The target was a transcriptional antiterminator from Gammaproteobacteria.

Target sequence: MMPVQPLSCDLHDYIEIACLYSYALKLTLTDSTVINAVAIDTKTSNKQEFIVVKDVKVESGKPEWTDNEHSLVEIPLKSLDKIEALSLNAKFGVIKF

Starting minibinder sequence: SEERRLIAAKILQRAYNRLERILKYEGEEAMEEHYDHLRRRFYELSDFSAHDIDELFDFVLRMIKSGEYIDPEEYKELMKREAEERIQ

Backbone model:
């Protein structure tokens, strides 16, 4: 399970930074869903990596999960197409997956 | 400050968890390569200086090599005492 592509390592690093500083993110998923959420943590399950977010607000799309603002939502990293840091003074802008 | 201390502890914990997992599944050579990669990324993307990141990552490496998680506050106090006790 060694990543050959530097991009996959780099993408995980950006997710870690977002979680470290609790960035507000605009997440565009591969199914074209667009949401706003706050990064909380990462999680690995069954050799898949997830970003854990809170305060999810759906801008468009048909998400499979509820809009409960107090619930944590786990999003597989493989389902991310793009993330955009919305927080002031964020260390990155837009990262395309 | 308290915020910086908490963020430093988070960096340490996250780096340890990731590198320990790589060591377990991919071996020591892979872990050392990822150590260098992660360290450089945190230079770029964190609010800490390269010196501070180096200190944190040295601590991570020591924990991995020992196989033992060490309380970041205990390590920080130990390193502070060692620096104050250096006499040339």

All structures and binding outcomes described here were computed rather than measured.

## Candidate 1: I7L, H37A, L45M

In the binder's first helix, I7 packed against target L20 and Y21. In its second, H37 touched target C9 and hydrogen-bonded to D13, while L45 rested on target Y14, I17 and K91. The mutated binder ranked about level with the parent sequence, which was retained. L7 kept only L20 and A37 made little contact, but M45 preserved leucine's partners, suggesting that a flexible hydrophobic chain could substitute there.

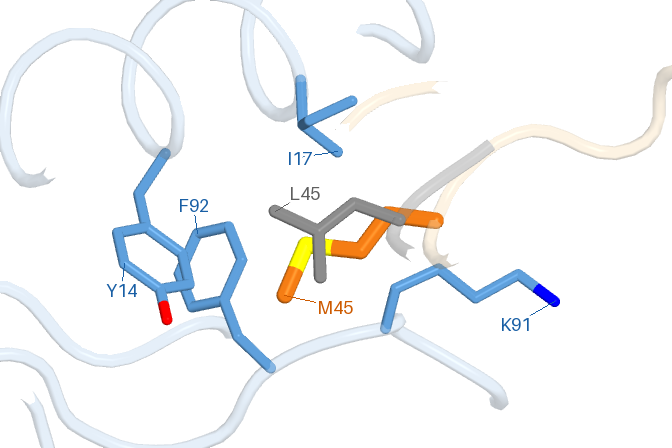
L45M beside target Y14, I17, K91 and F92, with the old side chain gray, the new one orange and target residues blue. Each close-up shows one of several predicted models, with close polar atoms joined by dashes; the text counts only contacts that most of the models share.

## Candidate 2: K10R, L38Y, F48I

Binder K10 lay against target L20, L38 grazed target D13, and loop residue F48 had no steady partner. Predicted binding was essentially unchanged, and the parent sequence stayed. R10 added hydrogen bonds to the target backbone at C19 and L20, and Y38 packed against D13 and E16, yet these additions brought no evident benefit.

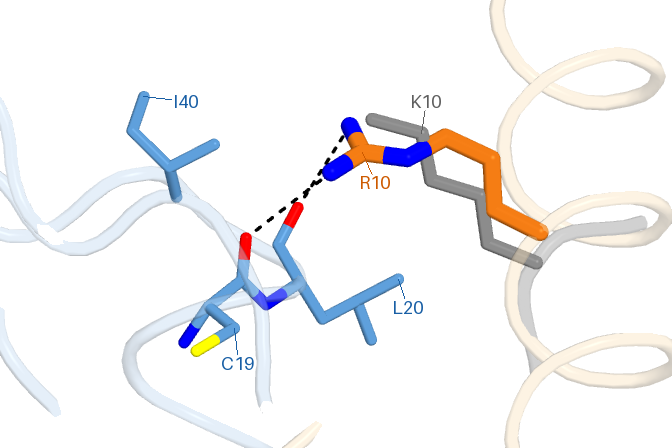
K10R with target C19, L20 and I40.

## Candidate 3: R18W

R18, in the binder's first helix, packed against and hydrogen-bonded to target H12 and formed a salt bridge with E49. This candidate was predicted to bind far more tightly and became the parent sequence. W18 packed against both target residues. Its broad, rigid ring probably covered this surface well enough to outweigh the lost polar bonds.

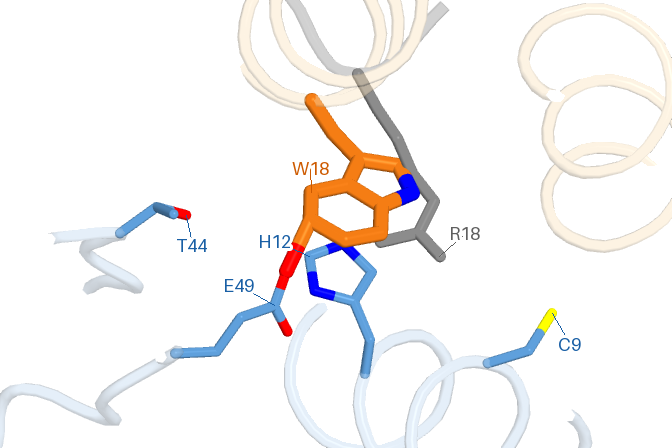
R18W with target C9, H12, T44 and E49.

## Candidate 4: I11F, H37S, L45F

Binder I11 touched target L20, H37 touched C9, and L45 met Y14, I17 and K91. The combination ranked far lower and was discarded. No reliable binding pose emerged. The new aromatic rings may have crowded sites suited to aliphatic chains, although neither was tested alone.

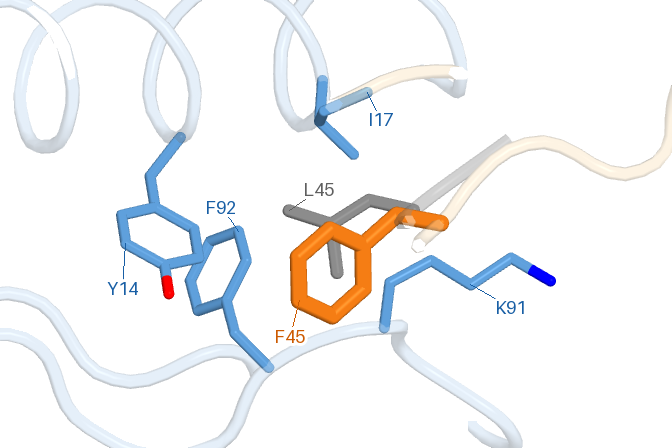
L45F with target Y14, I17, K91 and F92.

## Candidate 5: H37F, L45Y, S46H

Binder H37 and L45 were mutated again, along with loop residue S46, which brushed target Y21 and K91. Predicted binding was far worse, so the parent sequence stood. The model could not place the binder with confidence. A ring at position 45 was again a plausible but unproven cause.

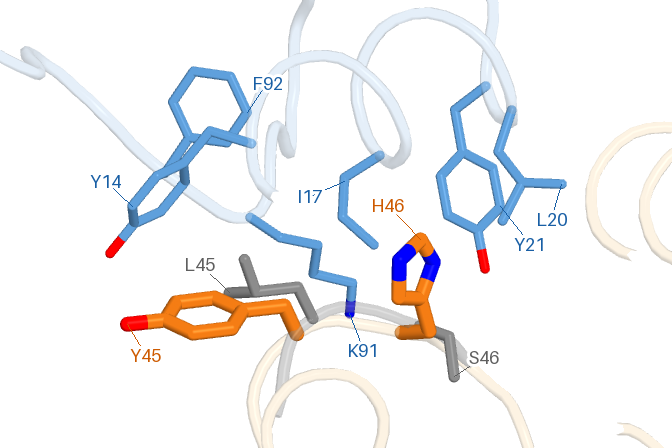
L45Y and S46H, overlaid on the earlier design's pose, with target Y14, I17, L20, Y21, K91 and F92.

## Candidate 6: E33I, H37S, L38M

Along the binder's second helix, E33 had no steady partner, H37 touched target C9, and L38 now lay against D13 and E16. These mutations were predicted to boost binding and were carried forward. S37 hydrogen-bonded to target D13, M38 kept leucine's partners, and I33 stayed clear. A small hydroxyl may have suited the acidic surface, but its contribution was not isolated.

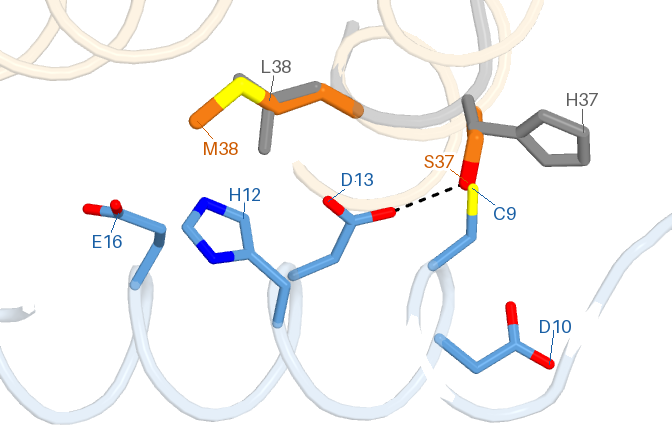
H37S and L38M with target C9, D10, H12, D13 and E16.

## Candidate 7: I11F, E26Y, S46T

Binder I11 packed against target L20, E26 in the first helix had no regular contact, and S46 skimmed I17 and Y21. The candidate ranked lower and was dropped. F11 still met target L20, Y26 reached P3, and T46 touched Y21. Binder F42 shifted from target E16 to L20, hinting at disturbed packing.

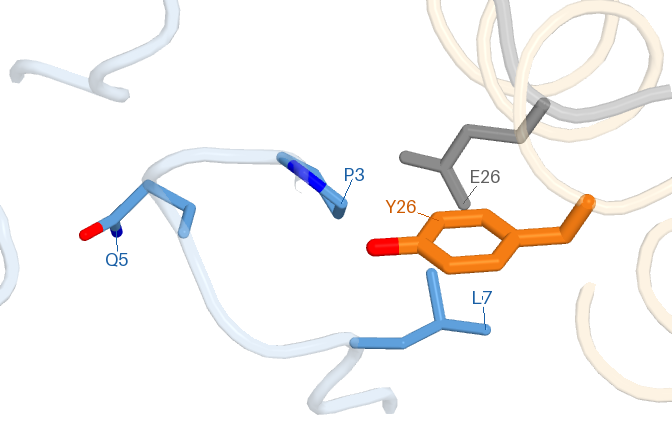
E26Y with target P3, Q5 and L7.

## Candidate 8: R14Q, R41Q, F42I

In the binder's first helix, R14 formed salt bridges with target E16 and D41. In the second, R41 paired with target D10, and F42 packed against E16 and I17. Mutating them together was predicted to diminish binding sharply, and the parent sequence remained. No dependable pose was found, perhaps because charge pairing and hydrophobic packing were reduced at once.

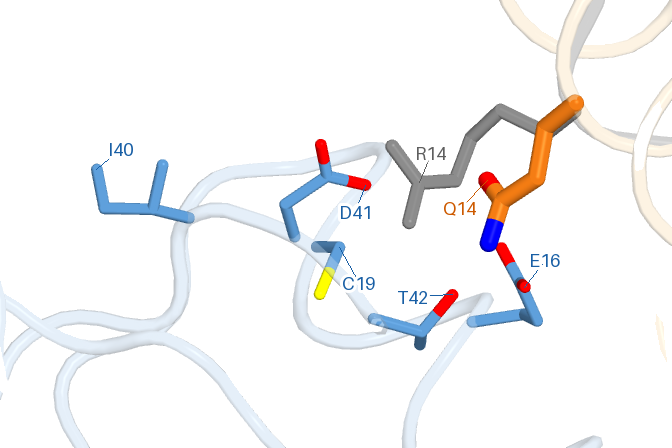
R14Q, overlaid on the earlier design's pose, with target E16, C19, I40, D41 and T42.

## Candidate 9: I11F, E26Y, I33R

Of these binder positions, only I11 had a steady partner, target L20. The candidate was predicted to bind more weakly and was set aside. F11 kept L20, R33 grazed target C9, and Y26 lay along V4, Q5 and P6, hydrogen-bonding to the V4 backbone. Binder M38 and F42 both lost target E16, so peripheral contact may have come at the center's expense.

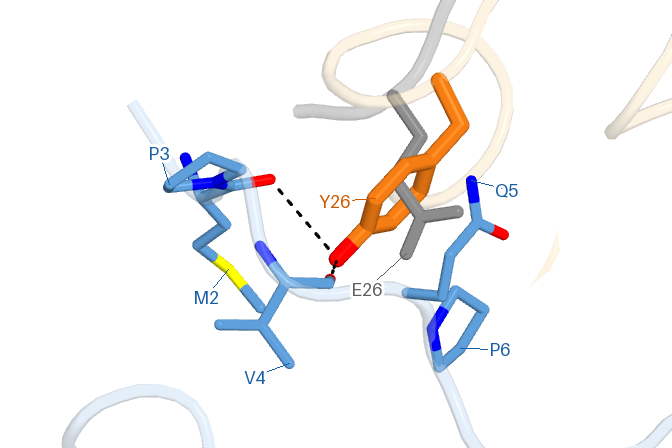
E26Y with target M2, P3, V4, Q5 and P6.

## Candidate 10: I7L, A50P, Y75E

Binder I7 touched target L20 and Y21, whereas A50 and Y75, in the third and fourth helices, had no lasting target contact. This candidate ranked higher and became the parent sequence. L7 kept the same partners, P50 and E75 made no steady contact, and binder D47 gained a hydrogen bond to target Y21. Proline might have steadied the neighboring loop, but the contacts did not establish a cause.

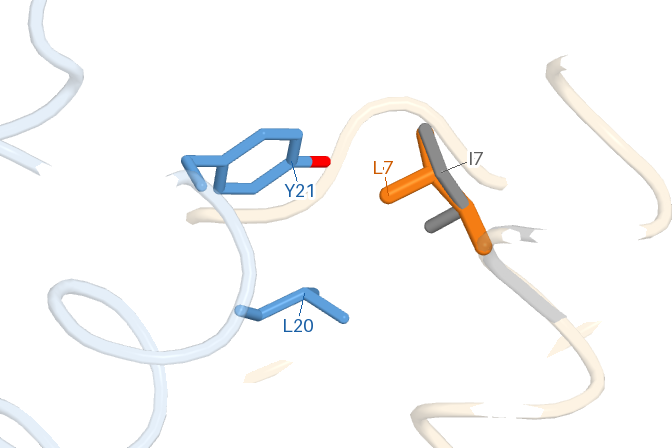
I7L with target L20 and Y21.

## Candidate 11: H34F, F42Y, D47N

Binder H34 touched target C9, and F42 touched E16 and I17. In the binder's loop, D47 hydrogen-bonded to target Y21 and formed a salt bridge with K91. The candidate was predicted to bind far worse and was not kept. F34 retained C9, but Y42 held only I17, and neutral N47 lost the salt bridge and a hydrogen bond. Those losses probably contributed.

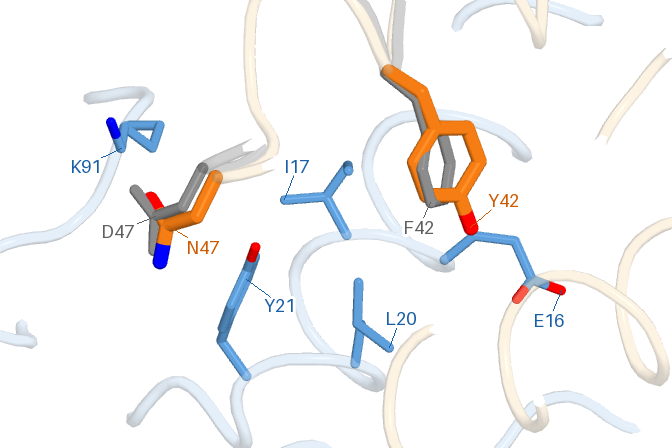
D47N and F42Y with target E16, I17, L20, Y21 and K91.

## Candidate 12: E26Y, H34A, E44R

Binder H34 packed against target C9, while E26 and second-helix E44 lacked steady partners. The mutations were predicted to diminish binding, leaving the parent sequence in place. Y26 reached target V4, P6 and K47, and R44 hydrogen-bonded to Y14. However, A34 scarcely reached C9 and binder S37 lost it, which may have outweighed those additions.

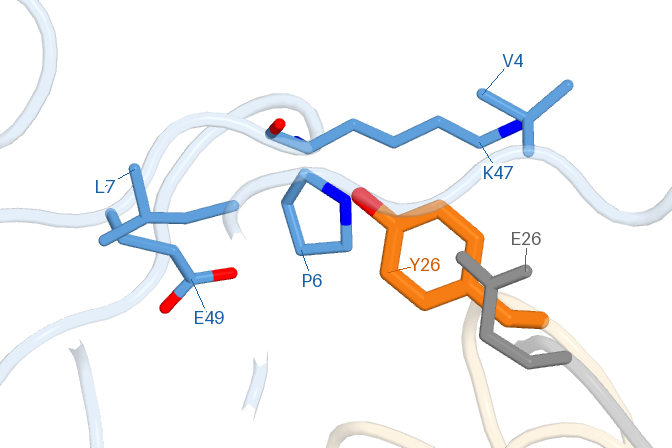
E26Y with target V4, P6, L7, K47 and E49.

## Candidate 13: Y25N, R41T, E44R

Binder R41 formed a salt bridge with target D10, packed against D13 and Y14, and hydrogen-bonded to Y14. Binder Y25 and E44 had no steady partners. Predicted to bind better, this candidate became the parent sequence. T41 hydrogen-bonded to target D13, R44 took over the bond to Y14, and N25 brushed T44. The new pair at 41 and 44 seemed to share the old arginine's role, making its salt bridge dispensable.

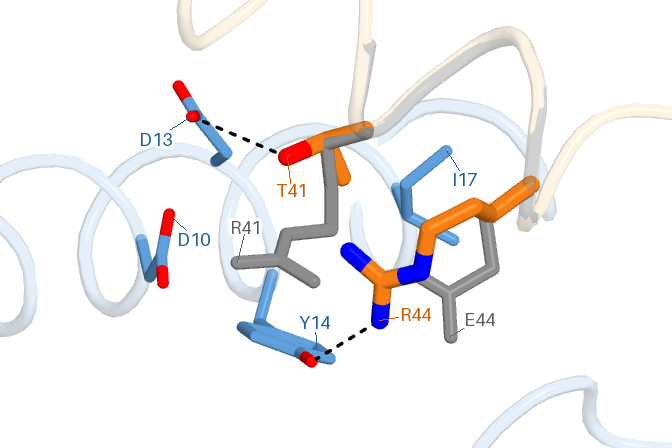
R41T and E44R with target D10, D13, Y14 and I17.

## Candidate 14: I11F, S46T, M79L

Binder I11 rested on target L20, S46 skimmed I17 and Y21, and fourth-helix M79 had no target partner. The candidate ranked lower and was discarded. T46 packed against target Y21, but F11 hardly met L20, binder R14 lost L20, and binder D47 lost a hydrogen bond to Y21. Phenylalanine may have fitted this patch less well than isoleucine.

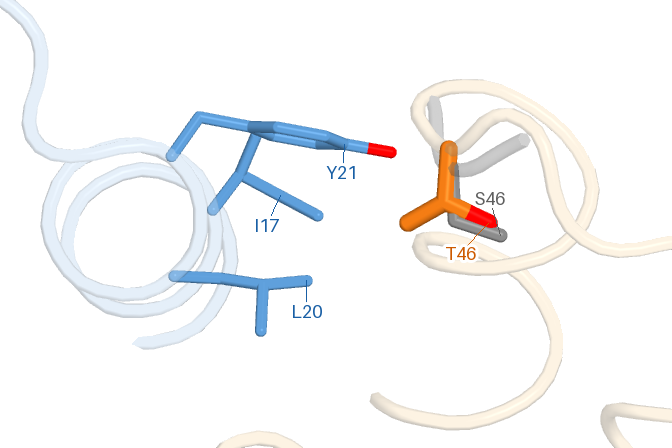
S46T with target I17, L20 and Y21.

## Candidate 15: I33R

Binder I33 only grazed target C9. With arginine there, predicted binding was about the same, and the parent sequence was kept. R33 found no steady partner, suggesting that this position mattered little to the interface.

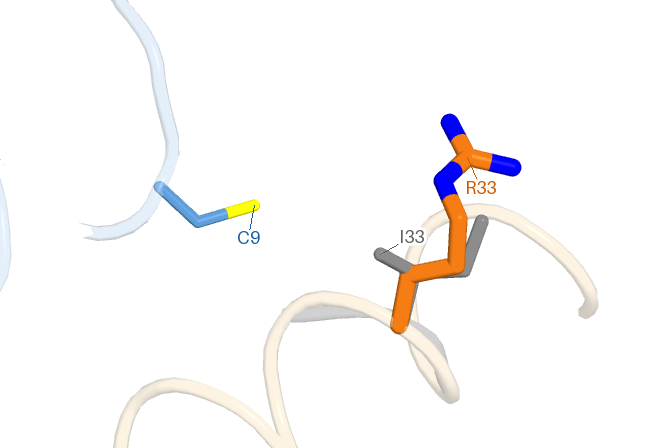
I33R with target C9.

## Candidate 16: E26Y, H34A, I70L

Binder H34 touched target C9, whereas E26 and loop residue I70 had no regular contacts. The candidate was predicted to bind more weakly and was dropped. Y26 packed against target V4 and P6, and L70 stayed clear. As in candidate 12, A34 and S37 left target C9 poorly covered, a likely cost.

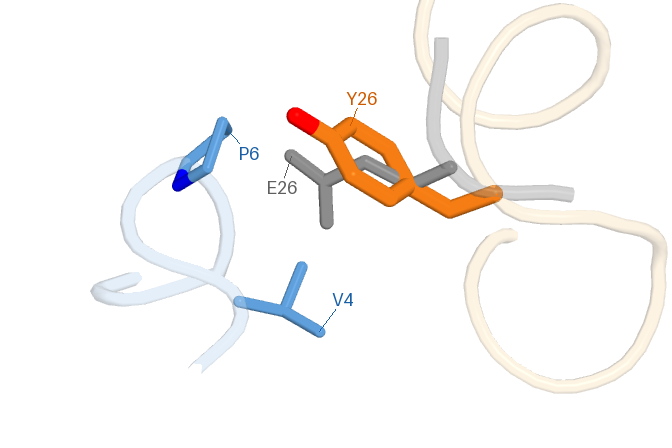
E26Y with target V4 and P6.

## Candidate 17: R21Y, I33N, M38I

R21, in the binder's first helix, hydrogen-bonded to target strand residues T42 and T44. Binder I33 grazed target C9, and M38 packed against D13 and E16. The candidate ranked far lower, so the parent sequence stood. The new tyrosine touched target T44 without hydrogen bonding, N33 and I38 had no steady contacts, and binder W18 lost target E49. Both helices appeared to lose support.

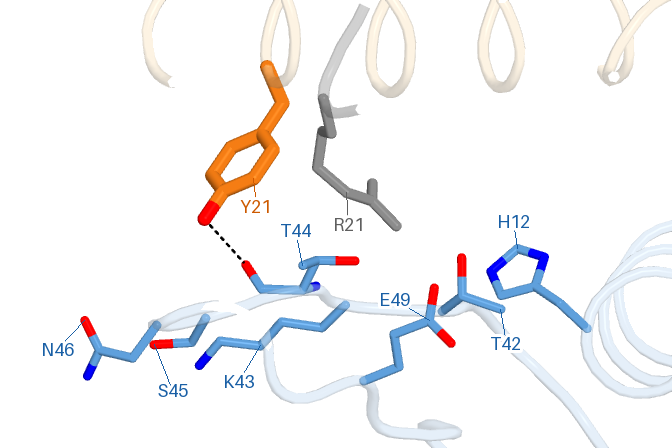
R21Y with target H12, T42, K43, T44, S45, N46 and E49.

## Candidate 18: R14E, N25Q, M38F

Binder R14 formed salt bridges with target E16 and D41, N25 brushed T44, and M38 lay against D13 and E16. Predicted binding was far weaker, and the mutations were not adopted. No trustworthy pose emerged. Repulsion between E14 and the target's acids was the likeliest reason, especially as a ring at position 38 had been tolerated in candidate 2.

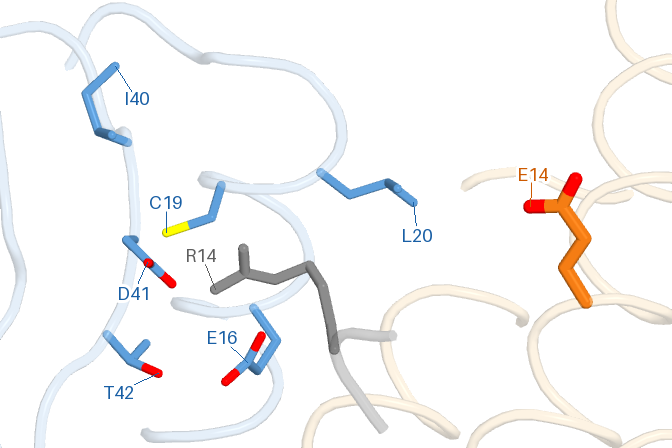
R14E, overlaid on the earlier design's pose, with target E16, C19, L20, I40, D41 and T42.

## The resulting design

Candidate 13 was the best overall and ranked far higher than the start, with a confidently predicted interface. It carried I7L, R18W, Y25N, E33I, H37S, L38M, R41T, E44R, A50P and Y75E.

Final sequence: SEERRLLAAKILQRAYNWLERILKNEGEEAMEIHYDSMRRTFYRLSDFSPHDIDELFDFVLRMIKSGEYIDPEEEKELMKREAEERIQ

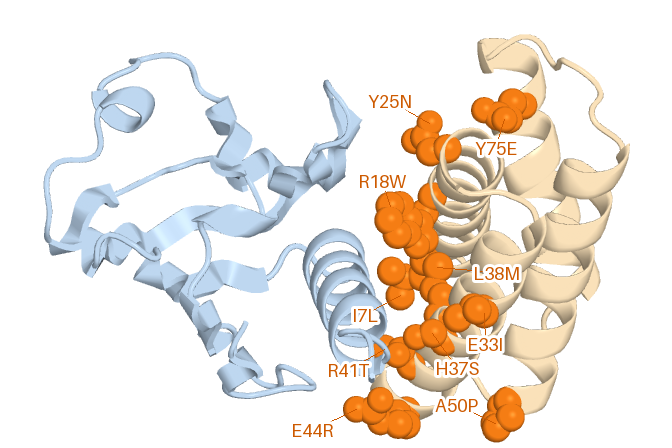
The final complex, with the target pale blue, the binder pale orange and side chains that differ from the start as orange spheres.

The predictions most clearly favored tryptophan at binder position 18, against target H12 and E49, the only gain traced to a single mutation. Elsewhere in the first helix, they favored aliphatic residues at 7 and 11 around target L20, arginine at 14 facing E16 and D41, and arginine at 21 bonding to T42 and T44.

In the second helix and following loop, they favored histidine at 34 over target C9, small hydroxyl side chains at 37 and 41 near D13, and arginine at 44 reaching Y14. Methionine at 38, phenylalanine at 42 and leucine at 45 covered the target helix from D13 to I17, while aspartate at 47 engaged Y21 and K91.

The predictions disfavored candidates with aromatic rings at binder positions 11 or 45, tyrosine at 26, alanine at 34, or loss of the native charge at 14, 21 or 47. Each of those changes was tested only alongside others, so its individual cost remained uncertain.